The target was bL21, a protein of the large ribosomal subunit, from Chlamydiota. Its site was a largely hydrophobic patch of β-strands bordered by loops, and a 78-residue minibinder lay against it through helices 1 and 3.

Target sequence: MYAIFESGSKQYLIKEGDIIEVELLKKSSSEKTDVEFKNVLFINDGKNIEIGTPYLKNYYINGKILKEIKGPKVIAFKYKRRKNYKKTTGHRQKYSKVQILKINKVS

Starting binder: GAEEFRREANAIINYLEKIALEEKGDQYDRDREEIRRRLIELRDLFAVANEEEQERIGQEFTQVALFLIRVVRRIKAQ

Here is the predicted structure of the unmutated complex.
Amino acid sequence: MYAIFESGSKQYLIKEGDIIEVELLKKSSSEKTDVEFKNVLFINDGKNIEIGTPYLKNYYINGKILKEIKGPKVIAFKYKRRKNYKKTTGHRQKYSKVQILKINKVS
Amino acid sequence: GAEEFRREANAIINYLEKIALEEKGDQYDRDREEIRRRLIELRDLFAVANEEEQERIGQEFTQVALFLIRVVRRIKAQ
Repeated sequence: MYAIFESGSKQYLIKEGDIIEVELLKKSSSEKTDVEFKNVLFINDGKNIEIGTPYLKNYYINGKILKEIKGPKVIAFKYKRRKNYKKTTGHRQKYSKVQILKINKVS
Repeated sequence: GAEEFRREANAIINYLEKIALEEKGDQYDRDREEIRRRLIELRDLFAVANEEEQERIGQEFTQVALFLIRVVRRIKAQ
């Protein structure tokens, strides 16, 4: 069985037990690591397919935030006129490392 | 494993046959056939693939599933 869910601007294909890196998640409190993903797009259990339009309301995915990760530093270059360049910005995309615990169906 | 992947690919293929009874259109028929052809290819390749190839096939499978979702949403958004 696998599911596809949407978090932020991206989609993730997962099975129970997977560890994935998703766009940084906002915690409801600094101490809480449990998360739910309700924006489930797709379920495939090897027999039946369910496709959300846009989401499958009868499913949610439990996960656990393991840690916050910074990705590689990205320096954006812009084509500019030769005068008054002040443009070098370091940016590191942040991610949440999440363990997928359970794909739940609400009857 | 390869057996689970086969079942998951076949589930989508069977779903495509089921929805063919509900919707018509030349572009839709082409999209459905493209998805079907791609899934059969990935299923057969996965059965003989090494670990690195299986990972690549899985990534392509994800993209096919995302394309299917867009096609189905277009049909149901009428």

Every structure and binding outcome here came from computation, and none was measured. Each mutant was built on and compared with the template, the best design up to that point.

## Mutant 1: F61L/L68A

In binder helix 3, F61 rested on target Y2, and L68 on target F42 and I51. The F61L/L68A variant gained substantially in predicted affinity and became the template. L61 reached both Y2 and L13 of the target, while A68 made no lasting contact. Binder I12 lost target I49, and binder K76 lost target T53. Smaller side chains may have let the helix settle better, but the contacts hardly explained so large a gain.

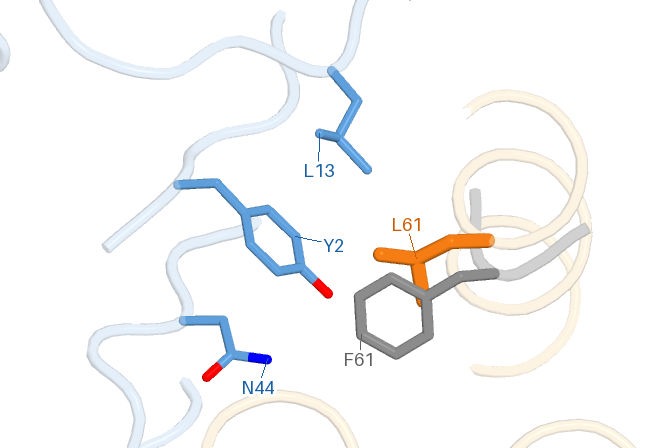
F61L near target Y2, L13 and N44, with the old side chain gray, the new one orange and target residues blue. Only one of the repeated predictions is pictured each time, with dashes for its possible hydrogen bonds; only those that persist from model to model count as bonds in the text.

## Mutant 2: E4W/V72L

Binder E4 formed a salt bridge with target K15 and a hydrogen bond to the target M1 backbone, while V72 touched target I51. With E4W/V72L, the binder was expected to bind far less avidly. No reliable pose emerged. Losing the charge pair or adding bulk could have been responsible.

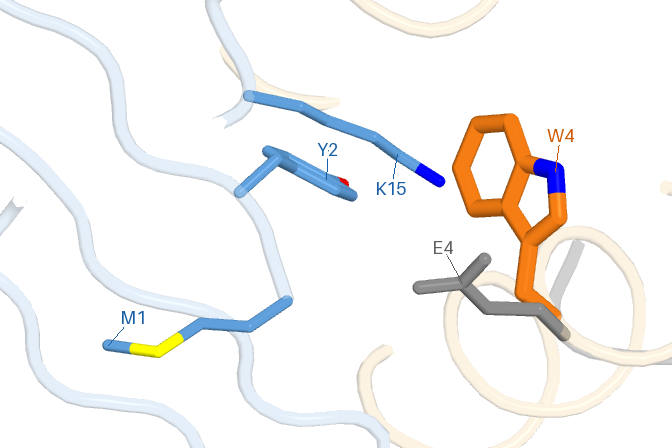
E4W laid onto the template's pose, near target M1, Y2 and K15.

## Mutant 3: A11M/I12Y

In binder helix 1, A11 sat against target G46, K47 and I49, and I12 against target F42. Relative to the template, A11M/I12Y sharply lowered modelled affinity. The binder could not be placed with confidence, perhaps because the larger side chains lacked room.

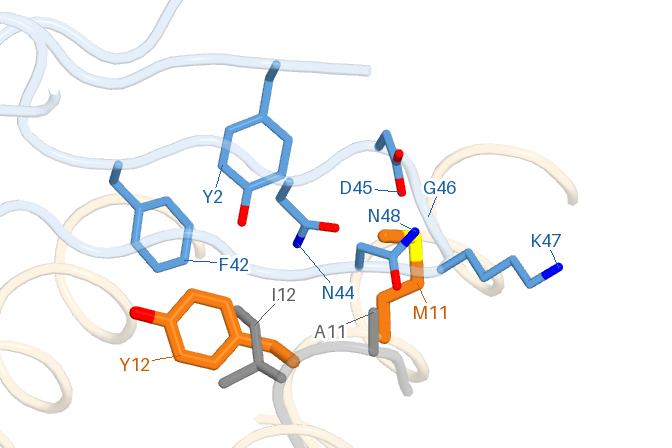
A11M/I12Y laid onto the template's pose, near target F42, G46 and K47.

## Mutant 4: E4D/L66P

Binder E4 held target M1 and K15, and L66 touched target Q11. Introducing E4D/L66P greatly decreased computed affinity and left the pose uncertain. Proline probably disturbed helix 3, and the shorter aspartate may have fallen short of its partners.

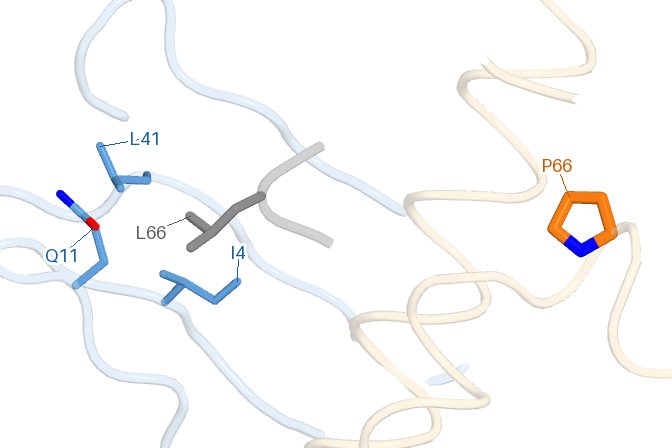
L66P laid onto the template's pose, near target I4, Q11 and L41.

## Mutant 5: E8Y/R73Y

Binder E8 contacted target M1, Y2 and N44 and formed a salt bridge with target K15. Binder R73 hydrogen-bonded to the target backbone at G52 and P54. The variant lost much of its predicted affinity. Y8 added contacts with target D45 and G46 but gave up the salt bridge, while Y73 merely leaned on target T53, as did binder K76. Extra packing apparently could not replace the lost polar interactions.

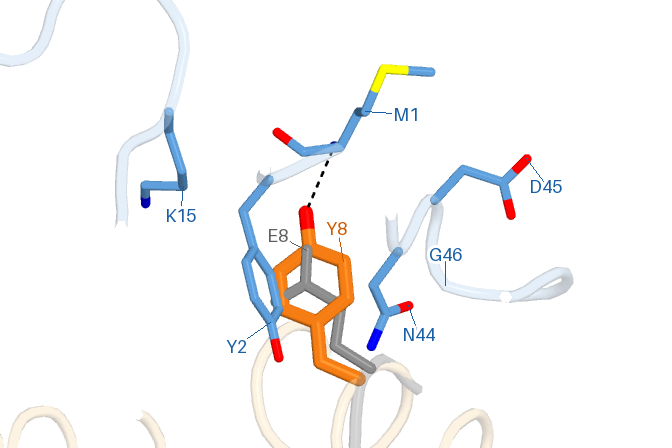
E8Y among target M1, Y2, K15, N44, D45 and G46.

## Mutant 6: R7T/R73L

Binder R7 grazed target G46, and R73 bonded to the target backbone at G52 and P54. With R7T/R73L, binding was predicted to be far weaker. T7 brushed target K47 and I49, and L73 moved to target Q11 and L41. Binder L66 lost target Q11, while binder R70 and E8 gained hydrogen bonds to target Q11 and N44, respectively. Leucine's side chain cannot hydrogen-bond to the loop, which likely contributed.

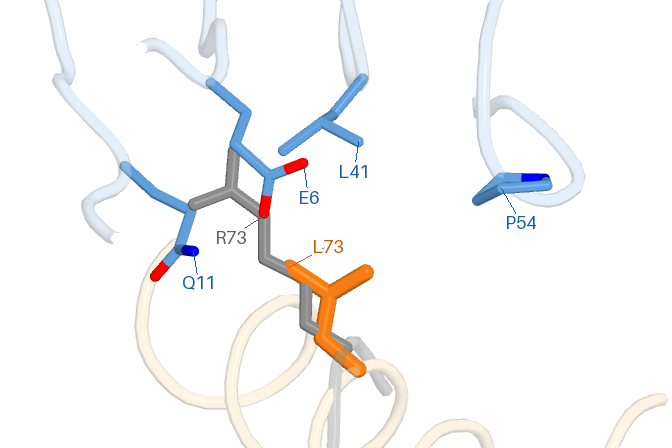
R73L near target E6, Q11, L41 and P54, with the template laid onto the new pose.

## Mutant 7: I12A/R73Q

Binder I12 covered target F42, and R73 held target G52 and P54. Against the template, I12A/R73Q lowered computed affinity steeply. No dependable pose remained. Alanine may have left a hydrophobic gap, though this mutant alone could not separate the edits.

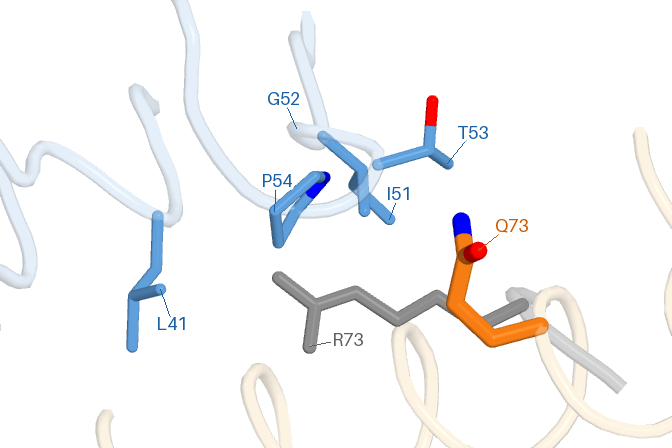
R73Q laid onto the template's pose, near target G52, T53 and P54.

## Mutant 8: Y15E/V72F

Binder Y15 lay across target I49 and I51, and V72 also met I51. Introducing Y15E/V72F greatly decreased predicted affinity. The complex was poorly defined. A charge beside these isoleucines was plausibly costly, and phenylalanine may have crowded them.

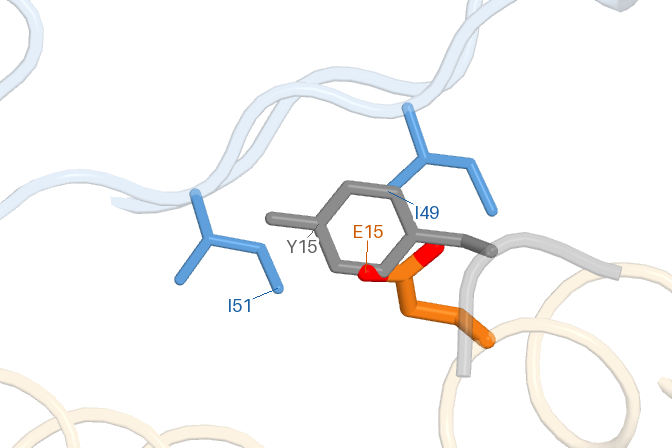
Y15E beside target I49 and I51.

## Mutant 9: A68L/R73Q

Binder A68 had no steady partner, while R73 bonded to target G52 and P54. The variant roughly kept its modelled affinity, and the template stayed. Q73 preserved those backbone hydrogen bonds, and L68 reached target I51. Binder Q73 and K76 touched target T53, while binder A11 lost target I49 and binder A65 lost target F42. Glutamine's amide could apparently stand in for arginine, which cast suspicion on I12A in mutant 7.

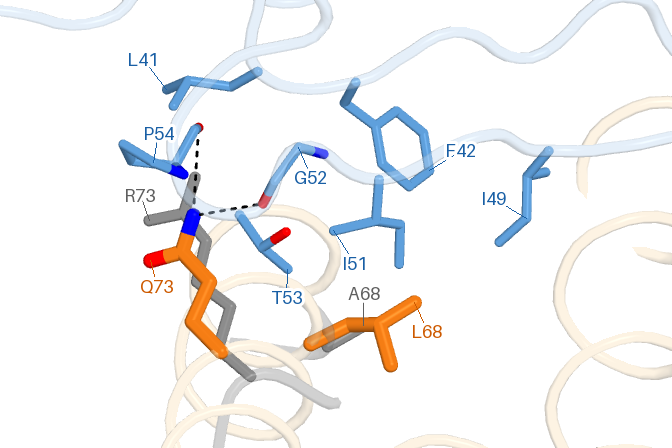
A68L/R73Q near target F42, I51, G52, T53 and P54.

## Mutant 10: A65D/R73V

Binder A65 faced target F42, and R73 engaged target G52 and P54. With A65D/R73V, the binder was expected to bind far less tightly. Its placement was unresolved. Aspartate may have buried a charge against the aromatic ring, and valine offered no side-chain hydrogen bonds.

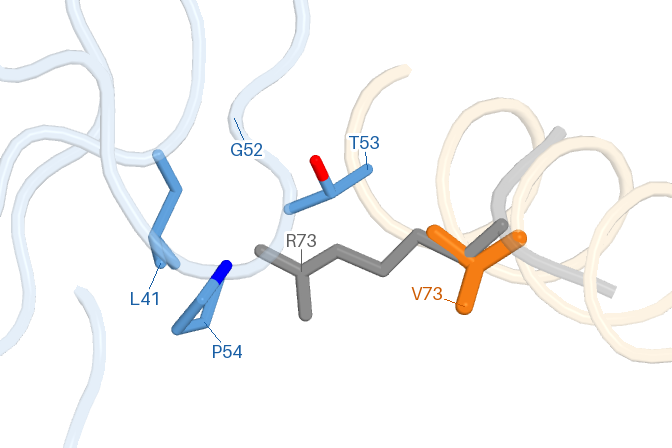
R73V laid onto the template's pose, near target L41, G52, T53 and P54.

## Mutant 11: R7Q/L61F

Binder R7 skimmed target G46, and L61 touched target Y2 and L13. Compared with the template, R7Q/L61F lowered predicted affinity. Q7 settled on target G46, but F61 reached only target Y2, and binder A65 lost target F42. The larger ring may have held helix 3 away in this template.

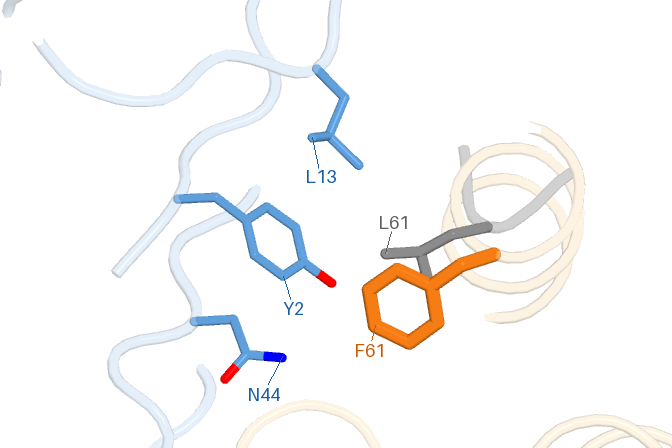
L61F near target Y2, L13 and N44.

## Mutant 12: R7H/I69L

Binder R7 lay at the edge of target G46, while I69 nestled against target F42 and I51. Introducing R7H/I69L decreased computed affinity severely. No trustworthy pose was found. Isoleucine's branching may have mattered to the fit, but histidine could not be ruled out.

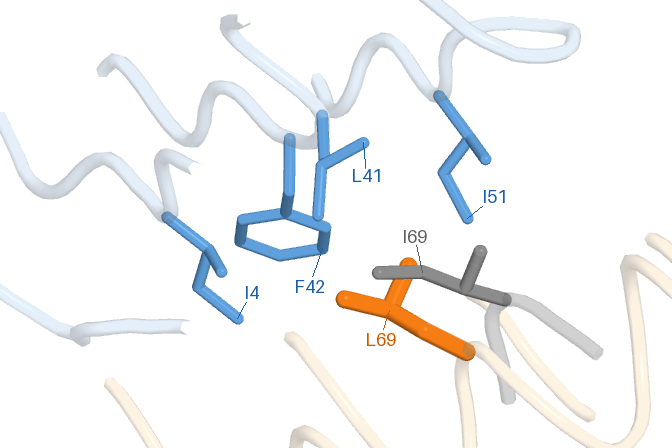
I69L among target I4, L41, F42 and I51.

## Mutant 13: R7K/I69W

The same binder positions changed again: R7 near target G46, and I69 on target F42 and I51. The R7K/I69W variant lost heavily in predicted affinity and had no well-defined pose. Since lysine kept the charge, tryptophan's bulk seemed the likelier cause.

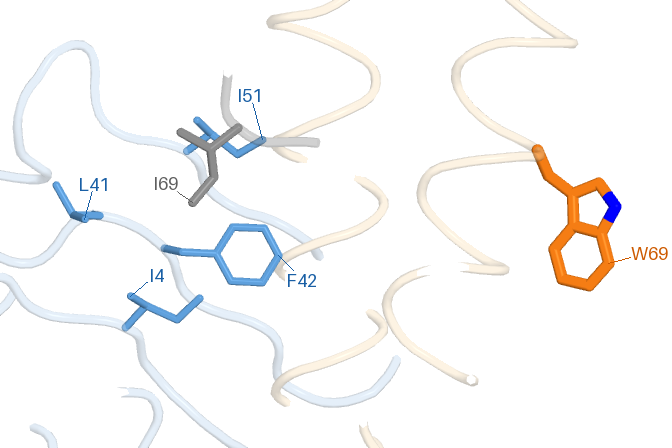
I69W laid onto the template's pose, among target I4, L41, F42 and I51.

## Mutant 14: A11E/L66Q

Binder A11 fitted against target G46, K47 and I49, and L66 against target Q11. With A11E/L66Q, modelled binding was far weaker, and the contacts could not be assigned. Glutamate may have been too large for the loop, and glutamine may have packed less well than leucine.

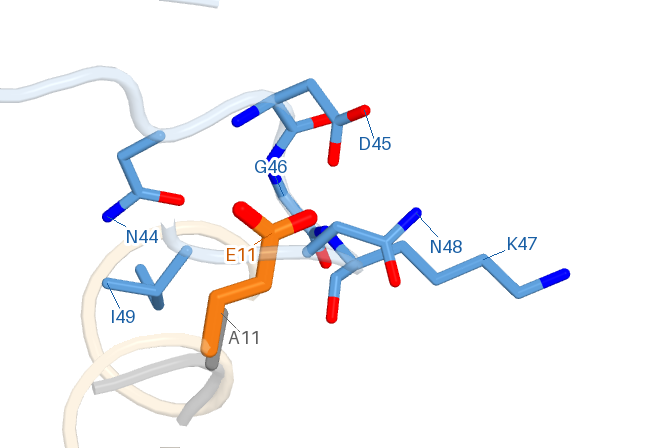
A11E laid onto the template's pose, beside target N44 through I49.

## Mutant 15: A11T/Y15L

Binder A11 adjoined target G46, K47 and I49, and Y15 covered target I49 and I51. With the template as baseline, A11T/Y15L greatly lowered predicted affinity. The pose was uncertain. Branched threonine may have crowded the loop, or leucine may have lacked tyrosine's reach.

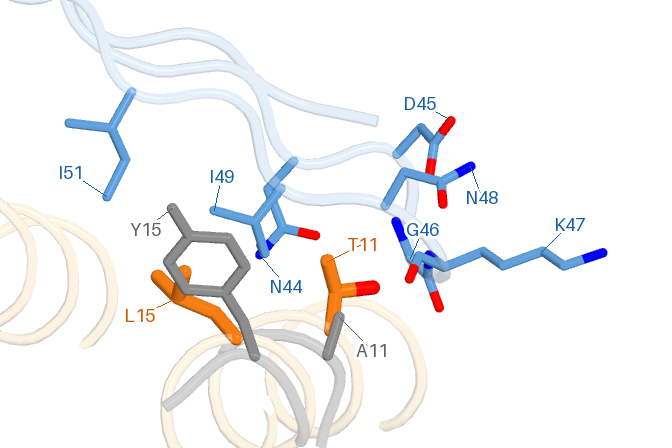
A11T/Y15L laid onto the template's pose, near target G46, K47, I49 and I51.

## Mutant 16: T62F/A65N

In binder helix 3, T62 touched target L13, and A65 touched target F42. Introducing T62F/A65N increased computed affinity, and this mutant became the template. F62 spread over target I4, Q11, Y12 and L13. N65 hydrogen-bonded to target Y2 and lay against target Y2, I4 and F42. Broader coverage of the strands, the new hydrogen bond, or both probably helped.

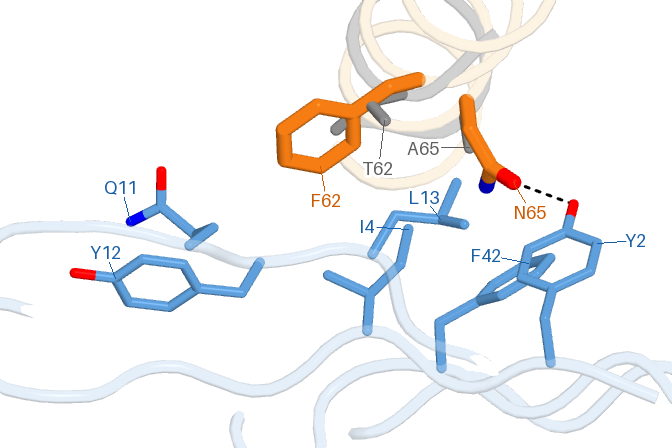
T62F/A65N against target Y2, I4, Q11, Y12, L13 and F42.

## Mutant 17: E23D/L61F

Binder E23 sat in a loop without a stable target contact, and L61 now touched only target Y2. The variant kept about the same predicted affinity and was not carried forward. D23 stayed free, and F61 still met target Y2. With binder F62 covering target L13, position 61 perhaps mattered less than in mutant 11.

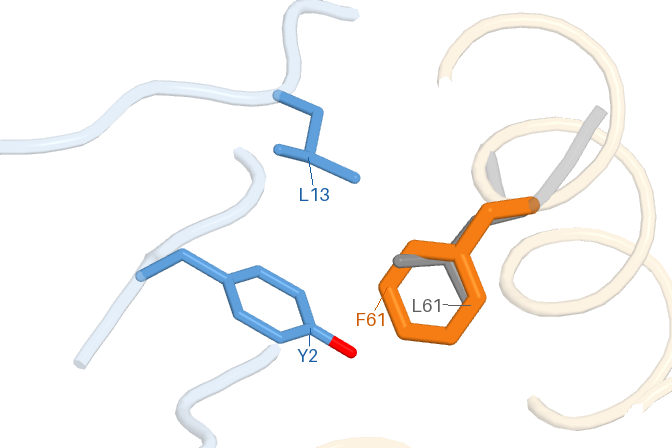
L61F beside target Y2 and L13.

## Mutant 18: A11S/L61A

Binder A11 sat against target G46, K47 and I49, and L61 against target Y2. With A11S/L61A, the binder was expected to bind much as before, so the template stayed. S11 kept alanine's contacts and added a hydrogen bond to target N44. A61 made no steady contact, and binder I69 lost target I51. Serine seemed small enough to fit, although gains and losses may have cancelled.

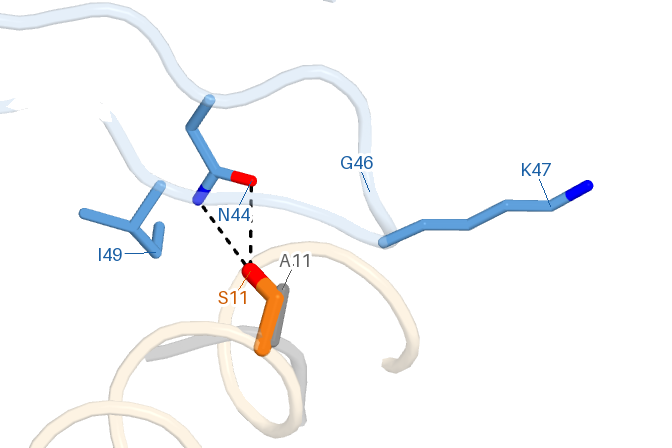
A11S beside target N44, G46, K47 and I49.

## What the target favored

The best design was mutant 16, carrying F61L/T62F/A65N/L68A, and its predicted binding was far better than that of the starting binder.

Final binder: GAEEFRREANAIINYLEKIALEEKGDQYDRDREEIRRRLIELRDLFAVANEEEQERIGQELFQVNLFAIRVVRRIKAQ

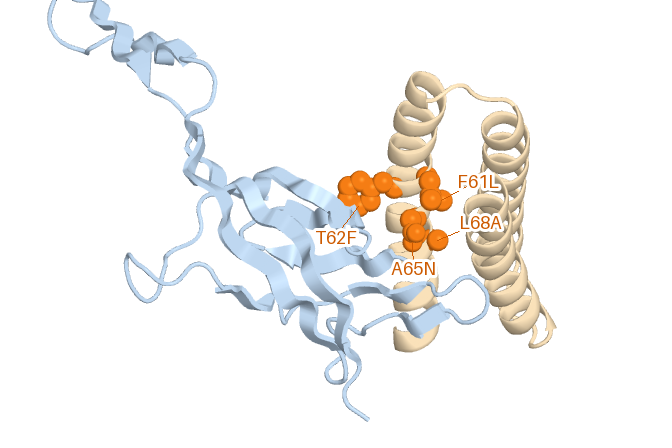
The final complex, with the target pale blue, the binder pale orange and side chains that differ from the start as orange spheres.

Because edits came in pairs, preferences at single positions remained inferences. Over the strands, the predictions favored hydrophobic cover: binder I12, Y15, I69 and V72 on the patch formed by target F42, I49 and I51. They also favored aromatic F62 in the binder, across target I4 and L13, together with the neutral amide N65 bonded to target Y2. Binder L61 and A68 were favored as a pair, though position 61 appeared tolerant once F62 and N65 were present.

At the rim, the predictions favored a small alanine or serine at binder position 11, glutamates at binder positions 4 and 8 facing target K15, and a long hydrogen-bond donor, arginine or perhaps glutamine, at binder position 73. They disfavored binders with added bulk at 11, 69 or 72, a much larger or smaller residue at 12, acidic residues at 15 or 65, a hydrophobic residue at 73, or proline within helix 3.